Target, a PadR family transcriptional regulator from Halobacteria: MRSDLSAAEVHELRQDVSKFQTRILEILAEEDRYGLAVKRELEDYYGEKVNHGRLYPNLDGLIDYGLVEKSQLDRRTNNYELTDAGRAFVENDLEWQNSHANEDNGGGE

Starting binder, a 76-residue minibinder: SDINLENEEDFKEQFKNMDPLFRKAIETAVRFGDATITTLATIYAKEKEIDTDDVILDIADDLREAVEYYKKYFPQ

This is the structural model for those sequences.
Amino acid sequence: MRSDLSAAEVHELRQDVSKFQTRILEILAEEDRYGLAVKRELEDYYGEKVNHGRLYPNLDGLIDYGLVEKSQLDRRTNNYELTDAGRAFVENDLEWQNSHANEDNGGGE
Amino acid sequence: SDINLENEEDFKEQFKNMDPLFRKAIETAVRFGDATITTLATIYAKEKEIDTDDVILDIADDLREAVEYYKKYFPQ
């Protein structure tokens, strides 16, 4: 069952979640991924290298916030996926952006 | 954060906040030489993700770059 995060709680997390971490959440919203796959998507977004030493503390932070969970696909591969709260976090942000983007998206209230 | 490793203050801030195991790997490679980088990358890959060639090579590239900036900004 999904964790109950209110709109106020999501808003408060937005102050603590970095832009870098927000991109990770967006990447995972498309599909669950292992660490290198997340790294490659981030590098594509930024147009520059993302260091492994930077990646894993940020993923751990998102797990600590309850927005991401780590599972094992097999004995060698860790997988990262959004929790229900993580999906709500991303969807809330996207709805806000779409409602303000232009008149073509005016139905998103 | 969106910190660039090519800037000295940005590198030092990122280094302070890096995964402790990755930071140790950088310091080890600086101390014992670039020949250790692939072995360190293998250890890191096994600990943090998966020890496939793709992951090991990608980590080795990250280590090599970070070692270069470490040597540039930290006196030996």

The site on the target includes the helical residues Leu36, Lys39, Arg40, Tyr46, His52, Gly53, Arg54, Tyr56, Pro57 and Asp60. Around them lie Lys70 on a strand and the loop residues Tyr34, Glu48 to Asn51, and Arg76 to Asn78. All structures and changes in binding described here are predictions, not measurements. Every mutation is in the binder, and each round is compared with the current lead. At first that is the starting binder, which has no reliably modelled pose.

## Round 1

Do Lys48Arg and Ala66Leu impair binding to the target?

Result: No, they greatly improve predicted binding, and the variant becomes the current lead.

A defined pose now emerges. The binder's Arg48, in helix 3, lies against the target's Tyr56 and forms a salt bridge with its Asp60, though the target's positive Lys70 is close. In helix 4, the binder's Leu66 rests on the target's Asn51. Arginine's flat, charged tip suits an aromatic ring beside an acid, and leucine reaches farther than alanine, but either mutation could be responsible.

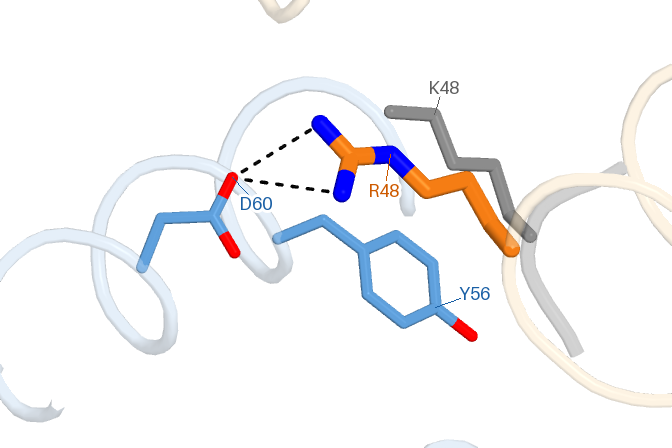
Lys48Arg beside the target's Tyr56 and Asp60, with the old side chain gray, the new one orange and target residues blue. Only one of the repeated predictions is pictured each time, with dashes for its possible hydrogen bonds; some don't hold up in repeat predictions, and the text doesn't count them.

## Round 2

Would swapping the current lead for the Ile50Leu, Asp58Glu, Leu66Phe variant improve our hit?

Result: No, a large predicted setback.

In the lead, the binder's loop residue Ile50 lies against the target's Arg76 and Thr77, and Leu66 meets the target's Asn51. The binder's Asp58, in helix 4, touches the target's Leu36, pairs with its Lys39 and hydrogen-bonds to its His52. The variant has no reliable pose. Each mutation keeps the general chemistry but alters shape or length, suggesting a close fit at one or more of these positions.

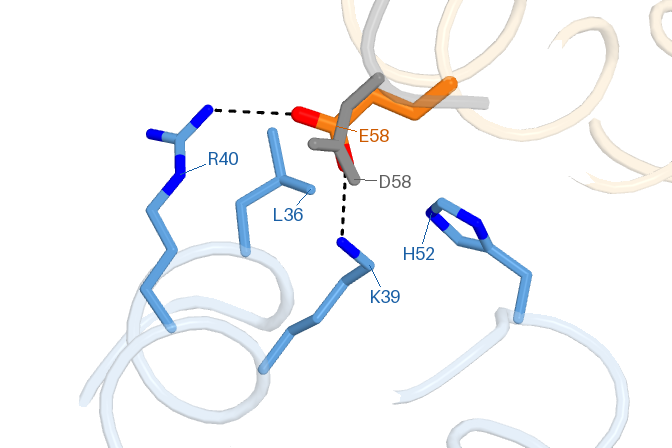
Asp58Glu with the target's Leu36, Lys39, Arg40 and His52.

## Round 3

True or false: Asp2Gln, Arg48His, Ile59Leu and Asp62Leu together make a weaker binder.

Result: True, it is predicted to become much weaker.

No dependable pose remains. The mutations remove the charges behind salt bridges from the binder's Asp2, Arg48 and Asp62 to the target's Arg54, Asp60 and Lys49, respectively. Asp62 also hydrogen-bonds to the backbone of the target's His52, which a leucine side chain cannot do, and the binder's Ile59 rests on that same histidine. Lost charge pairing is a plausible cause, though no mutation is tested alone.

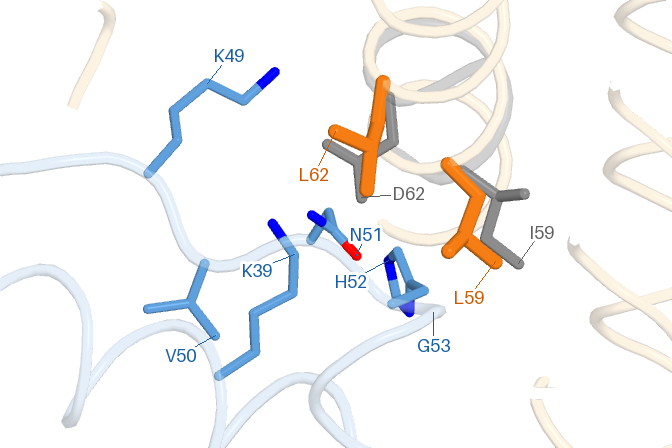
Asp62Leu and Ile59Leu, laid onto the lead's pose, near the target's Lys39, Lys49, Asn51 and His52.

## Round 4

Do Ser1Val, Phe22Leu, Tyr44Gln and Ile59Pro impair binding?

Result: Yes, predicted binding is severely impaired.

The lead's Ser1 hydrogen-bonds to the target's Glu48. Its Phe22 (helix 2), Tyr44 (helix 3) and Ile59 (helix 4) between them cover the target's His52, Gly53 and Tyr56. The variant cannot be placed with confidence. Losing the aromatic rings may spoil this packing, and proline may distort helix 4.

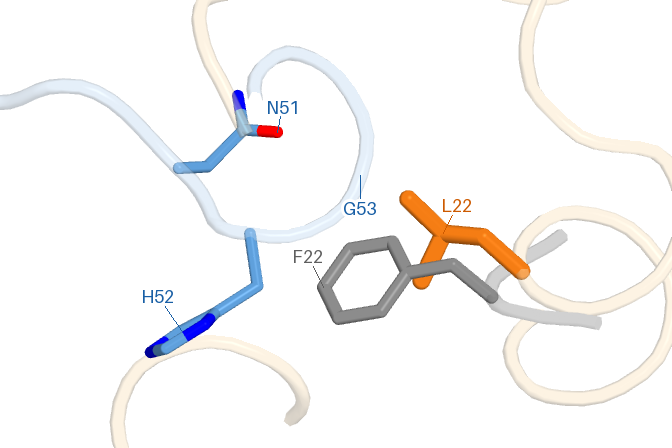
Phe22Leu, laid onto the lead's pose, beside the target's Asn51, His52 and Gly53.

## Round 5

Would moving to the Glu49Gly, Asp54Glu variant improve our hit?

Result: No, it is predicted to be a lateral change, and the lead stays.

The binder's loop residue Glu49 lies against the target's Tyr34 and Gly35, hydrogen-bonding to the Gly35 backbone and to Tyr56. Glycine gives this up and only brushes the target's Arg76 to Asn78, while the binder's Ile50 gains contact with the target's Tyr56. In helix 4, the longer Glu54 reaches the target's Leu36 and forms a salt bridge with its Arg40, both of which aspartate only grazes. Elsewhere, the binder's Ser1 loses its hydrogen bond and its Phe22 leaves the target's His52. Gains and losses may cancel.

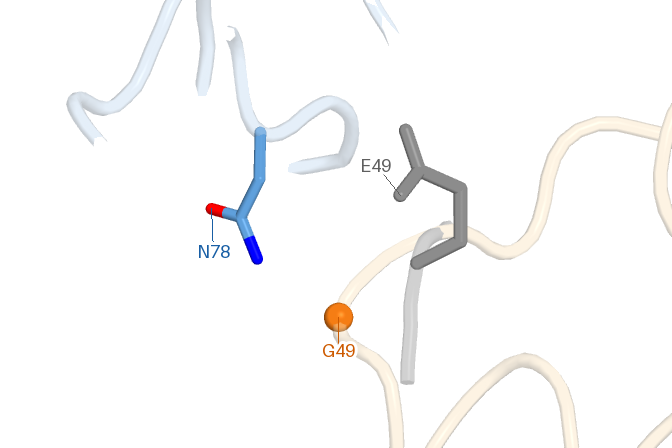
Glu49Gly near the target's Asn78, with the old binder laid onto the new pose.

## Round 6

True or false: Gln14Glu, Glu49Gly, Asp53Glu and Val55Thr together weaken the binder.

Result: False, it becomes a stronger binder in the prediction and takes over as lead.

In helix 1, the binder's Gln14 has no lasting target contact, whereas Glu14 hydrogen-bonds to the target's Asn51 and lies against its positive Arg54, a suitable neighbour for an acid. Gly49 again sheds the glutamate's contacts, perhaps letting its loop settle differently: the binder's Ile50 meets the target's Tyr56, and its Asp51 makes a backbone-to-backbone hydrogen bond with the target's Arg76. The binder's Arg48 also moves clear of the target's Lys70.

In helix 4, binder position 53 stays out of contact, and Thr55 only skims the target's Leu36, where valine sits firmly. Glu14 is a plausible contributor, but the credit cannot be divided.

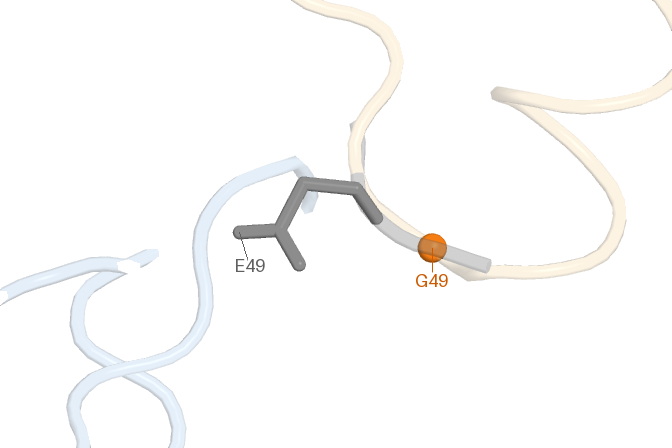
Glu49Gly, with the old binder laid onto the new pose and no target residue near enough to draw.

## Round 7

Does Tyr44Met impair binding?

Result: Yes, it is predicted to impair binding greatly.

The binder's Tyr44 only lightly touches the target's His52, Gly53 and Tyr56 here, yet methionine leaves no reliable pose. Such light contacts do not explain the loss. The rigid ring may help hold the binder's own structure in shape.

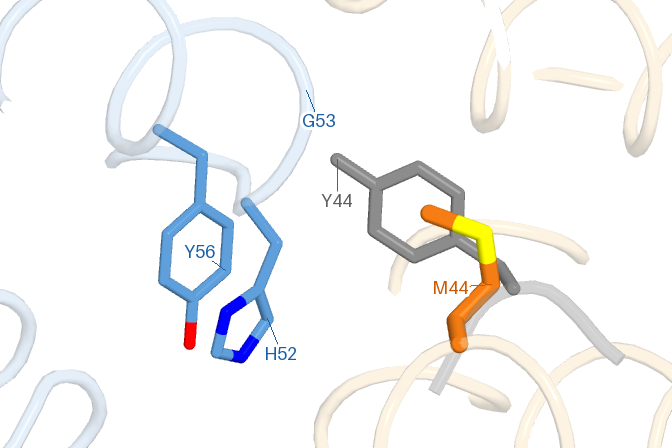
Tyr44Met with the target's His52, Gly53 and Tyr56.

## Round 8

Would the Phe22Pro, Asp62Glu variant be an improvement on the current lead?

Result: No, the prediction is a major setback.

The lead's Phe22 covers the target's Gly53. Its Asp62 pairs with the target's Lys39 and Lys49, touches Asn51 and hydrogen-bonds to the His52 backbone. The variant has no trustworthy pose. Glutamate keeps the charge but may overshoot this arrangement, while proline removes the aromatic ring and may disturb helix 2.

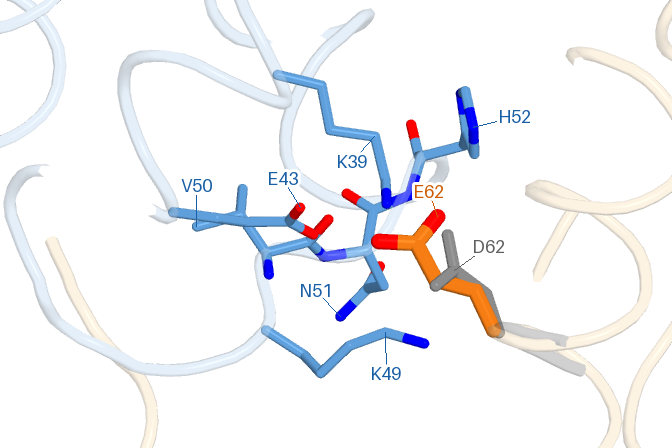
Asp62Glu, laid onto the lead's pose, among the target's Lys39, Lys49, Asn51 and His52.

## Round 9

True or false: Thr52Asn makes the binder weaker.

Result: False, predicted binding becomes stronger, and this is the new lead.

The binder's loop residue Thr52 only grazes the target's Arg76 and Thr77. Asparagine carries its polar group farther out and hydrogen-bonds to that Thr77. The better reach probably accounts for the gain, even though the binder's Asp51 loses a salt bridge to the target's Arg76.

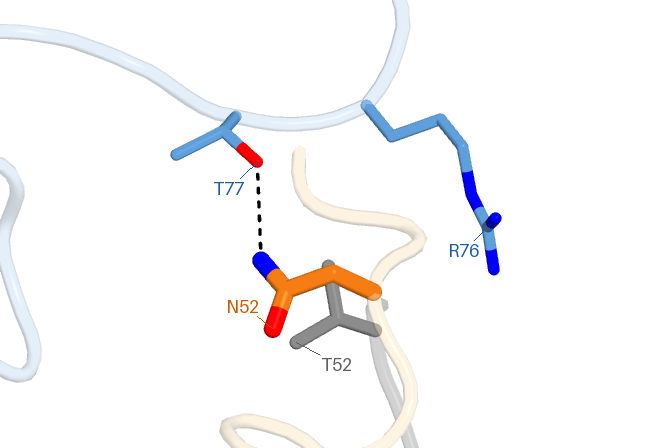
Thr52Asn beside the target's Arg76 and Thr77.

## Round 10

Do Asp19Glu and Ile59Leu impair binding?

Result: Yes, modelled binding falls sharply.

The binder's loop residue Asp19 sits against the target's Gly53 and Pro57, with a backbone-to-backbone hydrogen bond to Gly53. Glutamate keeps that bond and the Pro57 contact, but loses the packing on Gly53 and brings its charge near the target's Asp60. The binder's Leu59 meets the target's His52 as isoleucine does. Repulsion between the acids is the more visible explanation, though the leucine may also cost something.

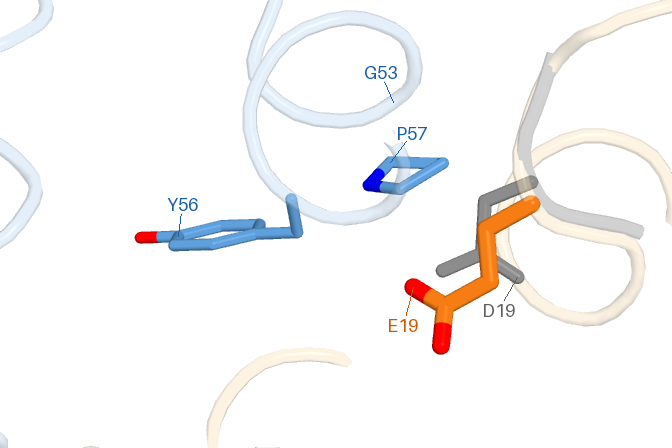
Asp19Glu with the target's Gly53, Tyr56 and Pro57.

## Round 11

Would replacing the current lead with the Leu66Trp variant improve our hit?

Result: No, a large setback is predicted.

The binder's Leu66 rests on the target's Asn51, and with tryptophan no convincing pose is found. The ring is probably too bulky for this spot, which would also fit the loss in round 2, where phenylalanine is among the mutations.

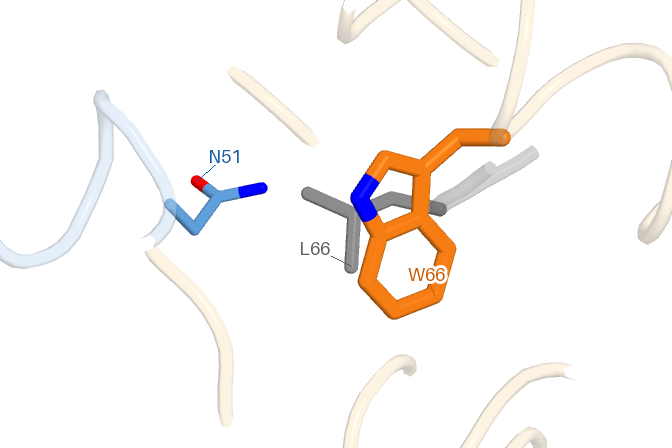
Leu66Trp beside the target's Asn51.

## Round 12

True or false: Glu14Phe weakens the binder.

Result: True, it is expected to bind far more weakly.

Phenylalanine still touches the target's Asn51 and Arg54, but it cannot make glutamate's hydrogen bond to Asn51 and offers no negative charge near Arg54. The binder's Met18 and Asp19 also lose their packing against the target's Gly53. This patch appears to need a polar partner, and bulk may displace the neighbouring loop.

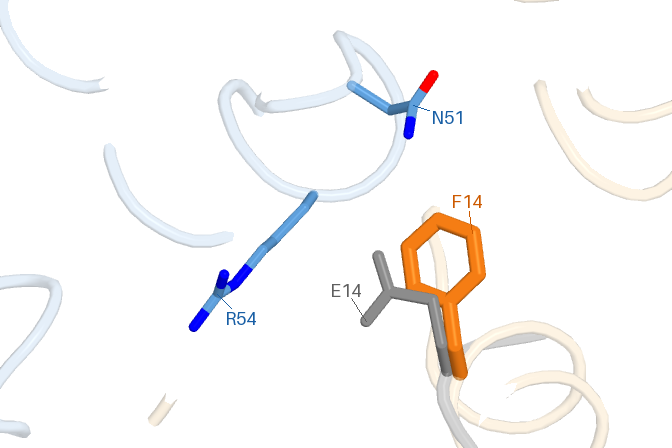
Glu14Phe with the target's Asn51 and Arg54.

## Round 13

Do Glu14Gln, Tyr44Met and Arg48Lys impair binding?

Result: Yes, predicted binding is badly impaired.

The binder's Gln14 keeps the hydrogen bond to the target's Asn51 but loses touch with its Arg54. Met44 gives up the tyrosine's contact with the target's Tyr56. Lys48 retains that Tyr56 contact and a backbone hydrogen bond to the target's Asn78, but not the salt bridge to Asp60. Elsewhere, the binder's Asn52 loses its hydrogen bond, while its Phe22 gains contact with the target's His52 and Tyr56. Tyr44Met is very damaging alone in round 7, so the cost of the other two is uncertain.

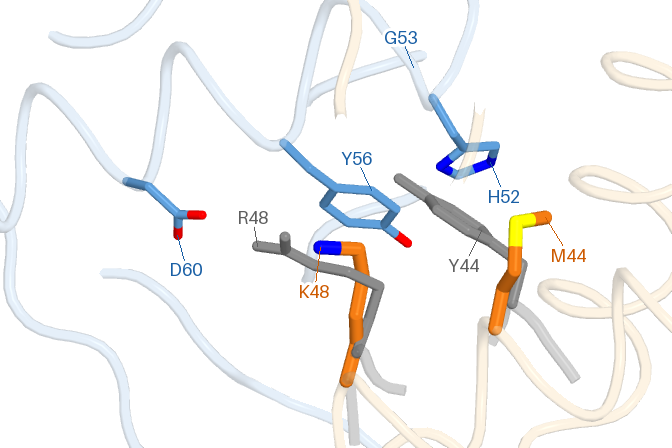
Arg48Lys and Tyr44Met with the target's His52, Gly53, Tyr56 and Asp60.

## Round 14

Would switching to the Asp19Tyr, Phe22Leu, Tyr44Gln, Asp62Asn variant improve our hit?

Result: No, it is a severe predicted setback.

No reliable pose survives. The lead's Asp19, Phe22 and Tyr44 together cover the target's Gly53, Tyr56 and Pro57, and all three change shape. The binder's Asn62 is about the size of aspartate but lacks the charge to pair with the target's Lys39 and Lys49. Any of these could contribute.

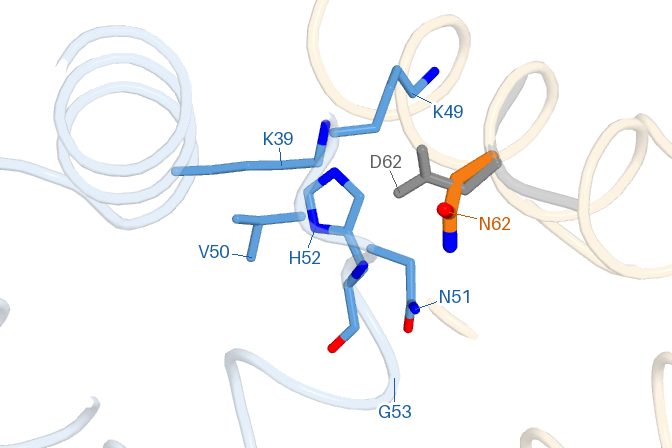
Asp62Asn, laid onto the lead's pose, among the target's Lys39, Lys49, Asn51 and His52.

## Round 15

True or false: Lys46Ala, Asn52His and Asp54Glu together make a weaker binder.

Result: False, it is predicted to be stronger and becomes the current lead.

The binder's His52 trades asparagine's hydrogen bond to the target's Thr77 for broader contact with its Tyr34, Arg76 and Thr77. The binder's Glu54 again reaches the target's Leu36 and pairs with its Arg40. Binder position 46, in helix 3, has no lasting target contact either way. Better reach at 52 and 54 may explain the gain, though neither is isolated, and Glu54 brings no net gain alongside Gly49 in round 5.

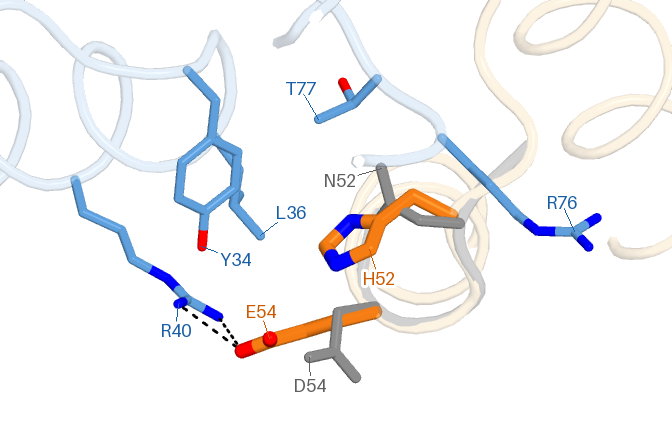
Asn52His and Asp54Glu with the target's Tyr34, Leu36, Arg40, Arg76 and Thr77.

## Round 16

Do Ser1Gly, Glu14Asp, Asp19Phe and Phe22Lys impair binding?

Result: Yes, computed binding drops steeply.

The variant has no dependable pose. The lead's Ser1 only brushes the target's Tyr46, so the other mutations are likelier causes. The binder's Asp14 may be too short to reach the target's Asn51, Phe19 may crowd the target's Gly53 and Pro57, and Lys22 puts a charge where a ring covers that glycine.

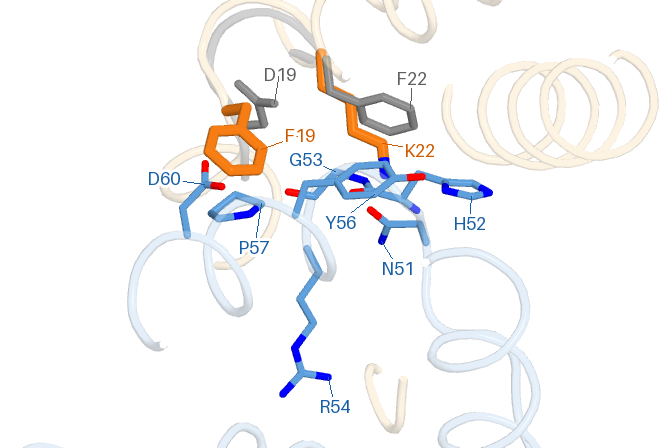
Asp19Phe and Phe22Lys, laid onto the lead's pose, along the target's Asn51 to Asp60.

## What the predictions favor

The best design is the lead from round 15. It carries Gln14Glu, Lys46Ala, Lys48Arg, Glu49Gly, Thr52His, Asp53Glu, Asp54Glu, Val55Thr and Ala66Leu, has a confidently modelled interface, and is predicted to bind far better than the starting binder.

Final binder: SDINLENEEDFKEEFKNMDPLFRKAIETAVRFGDATITTLATIYAAERGIDHEETILDIADDLRELVEYYKKYFPQ

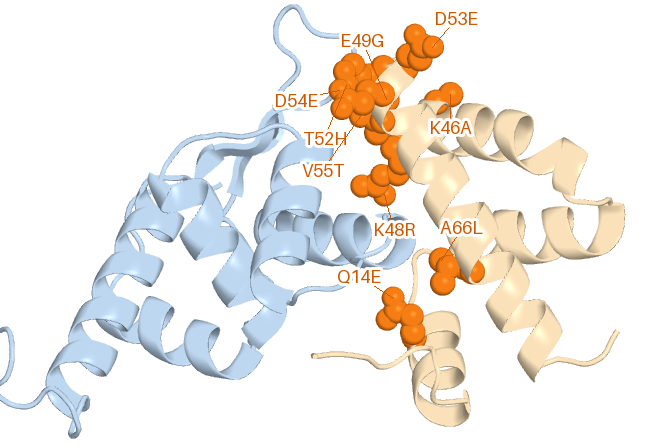
The final complex, with the target pale blue, the binder pale orange and side chains that differ from the start as orange spheres.

The predictions favor acids of suitable length facing the target's positive residues. The binder's Asp58 and Asp62 meet the target's Lys39, Lys49 and His52, its Glu54 reaches the target's Arg40, and its Asp2 and Glu14 lie by the target's Arg54, with Glu14 also bonding to Asn51. The charges reverse at the target's Asp60, where the binder's Arg48 forms a salt bridge while resting on the target's Tyr56.

Close packing completes the interface. The binder's Met18, short Asp19 and aromatic Phe22 cover the target's Gly53, and its Tyr44 and Ile50 meet the target's Tyr56. The binder's Ile59 and Leu66 rest on the target's His52 and Asn51, respectively. Against the target's loop at Arg76 and Thr77, the models favor a backbone hydrogen bond from binder position 51 and asparagine or histidine at position 52.

The clearest binder mutations to avoid, each tested alone, are phenylalanine at 14, methionine at 44 and tryptophan at 66. Evidence from combined mutations also argues against lengthening or neutralizing the aspartates at 19, 58 and 62, replacing Phe22, Arg48 or Ile59, and putting proline into the helices.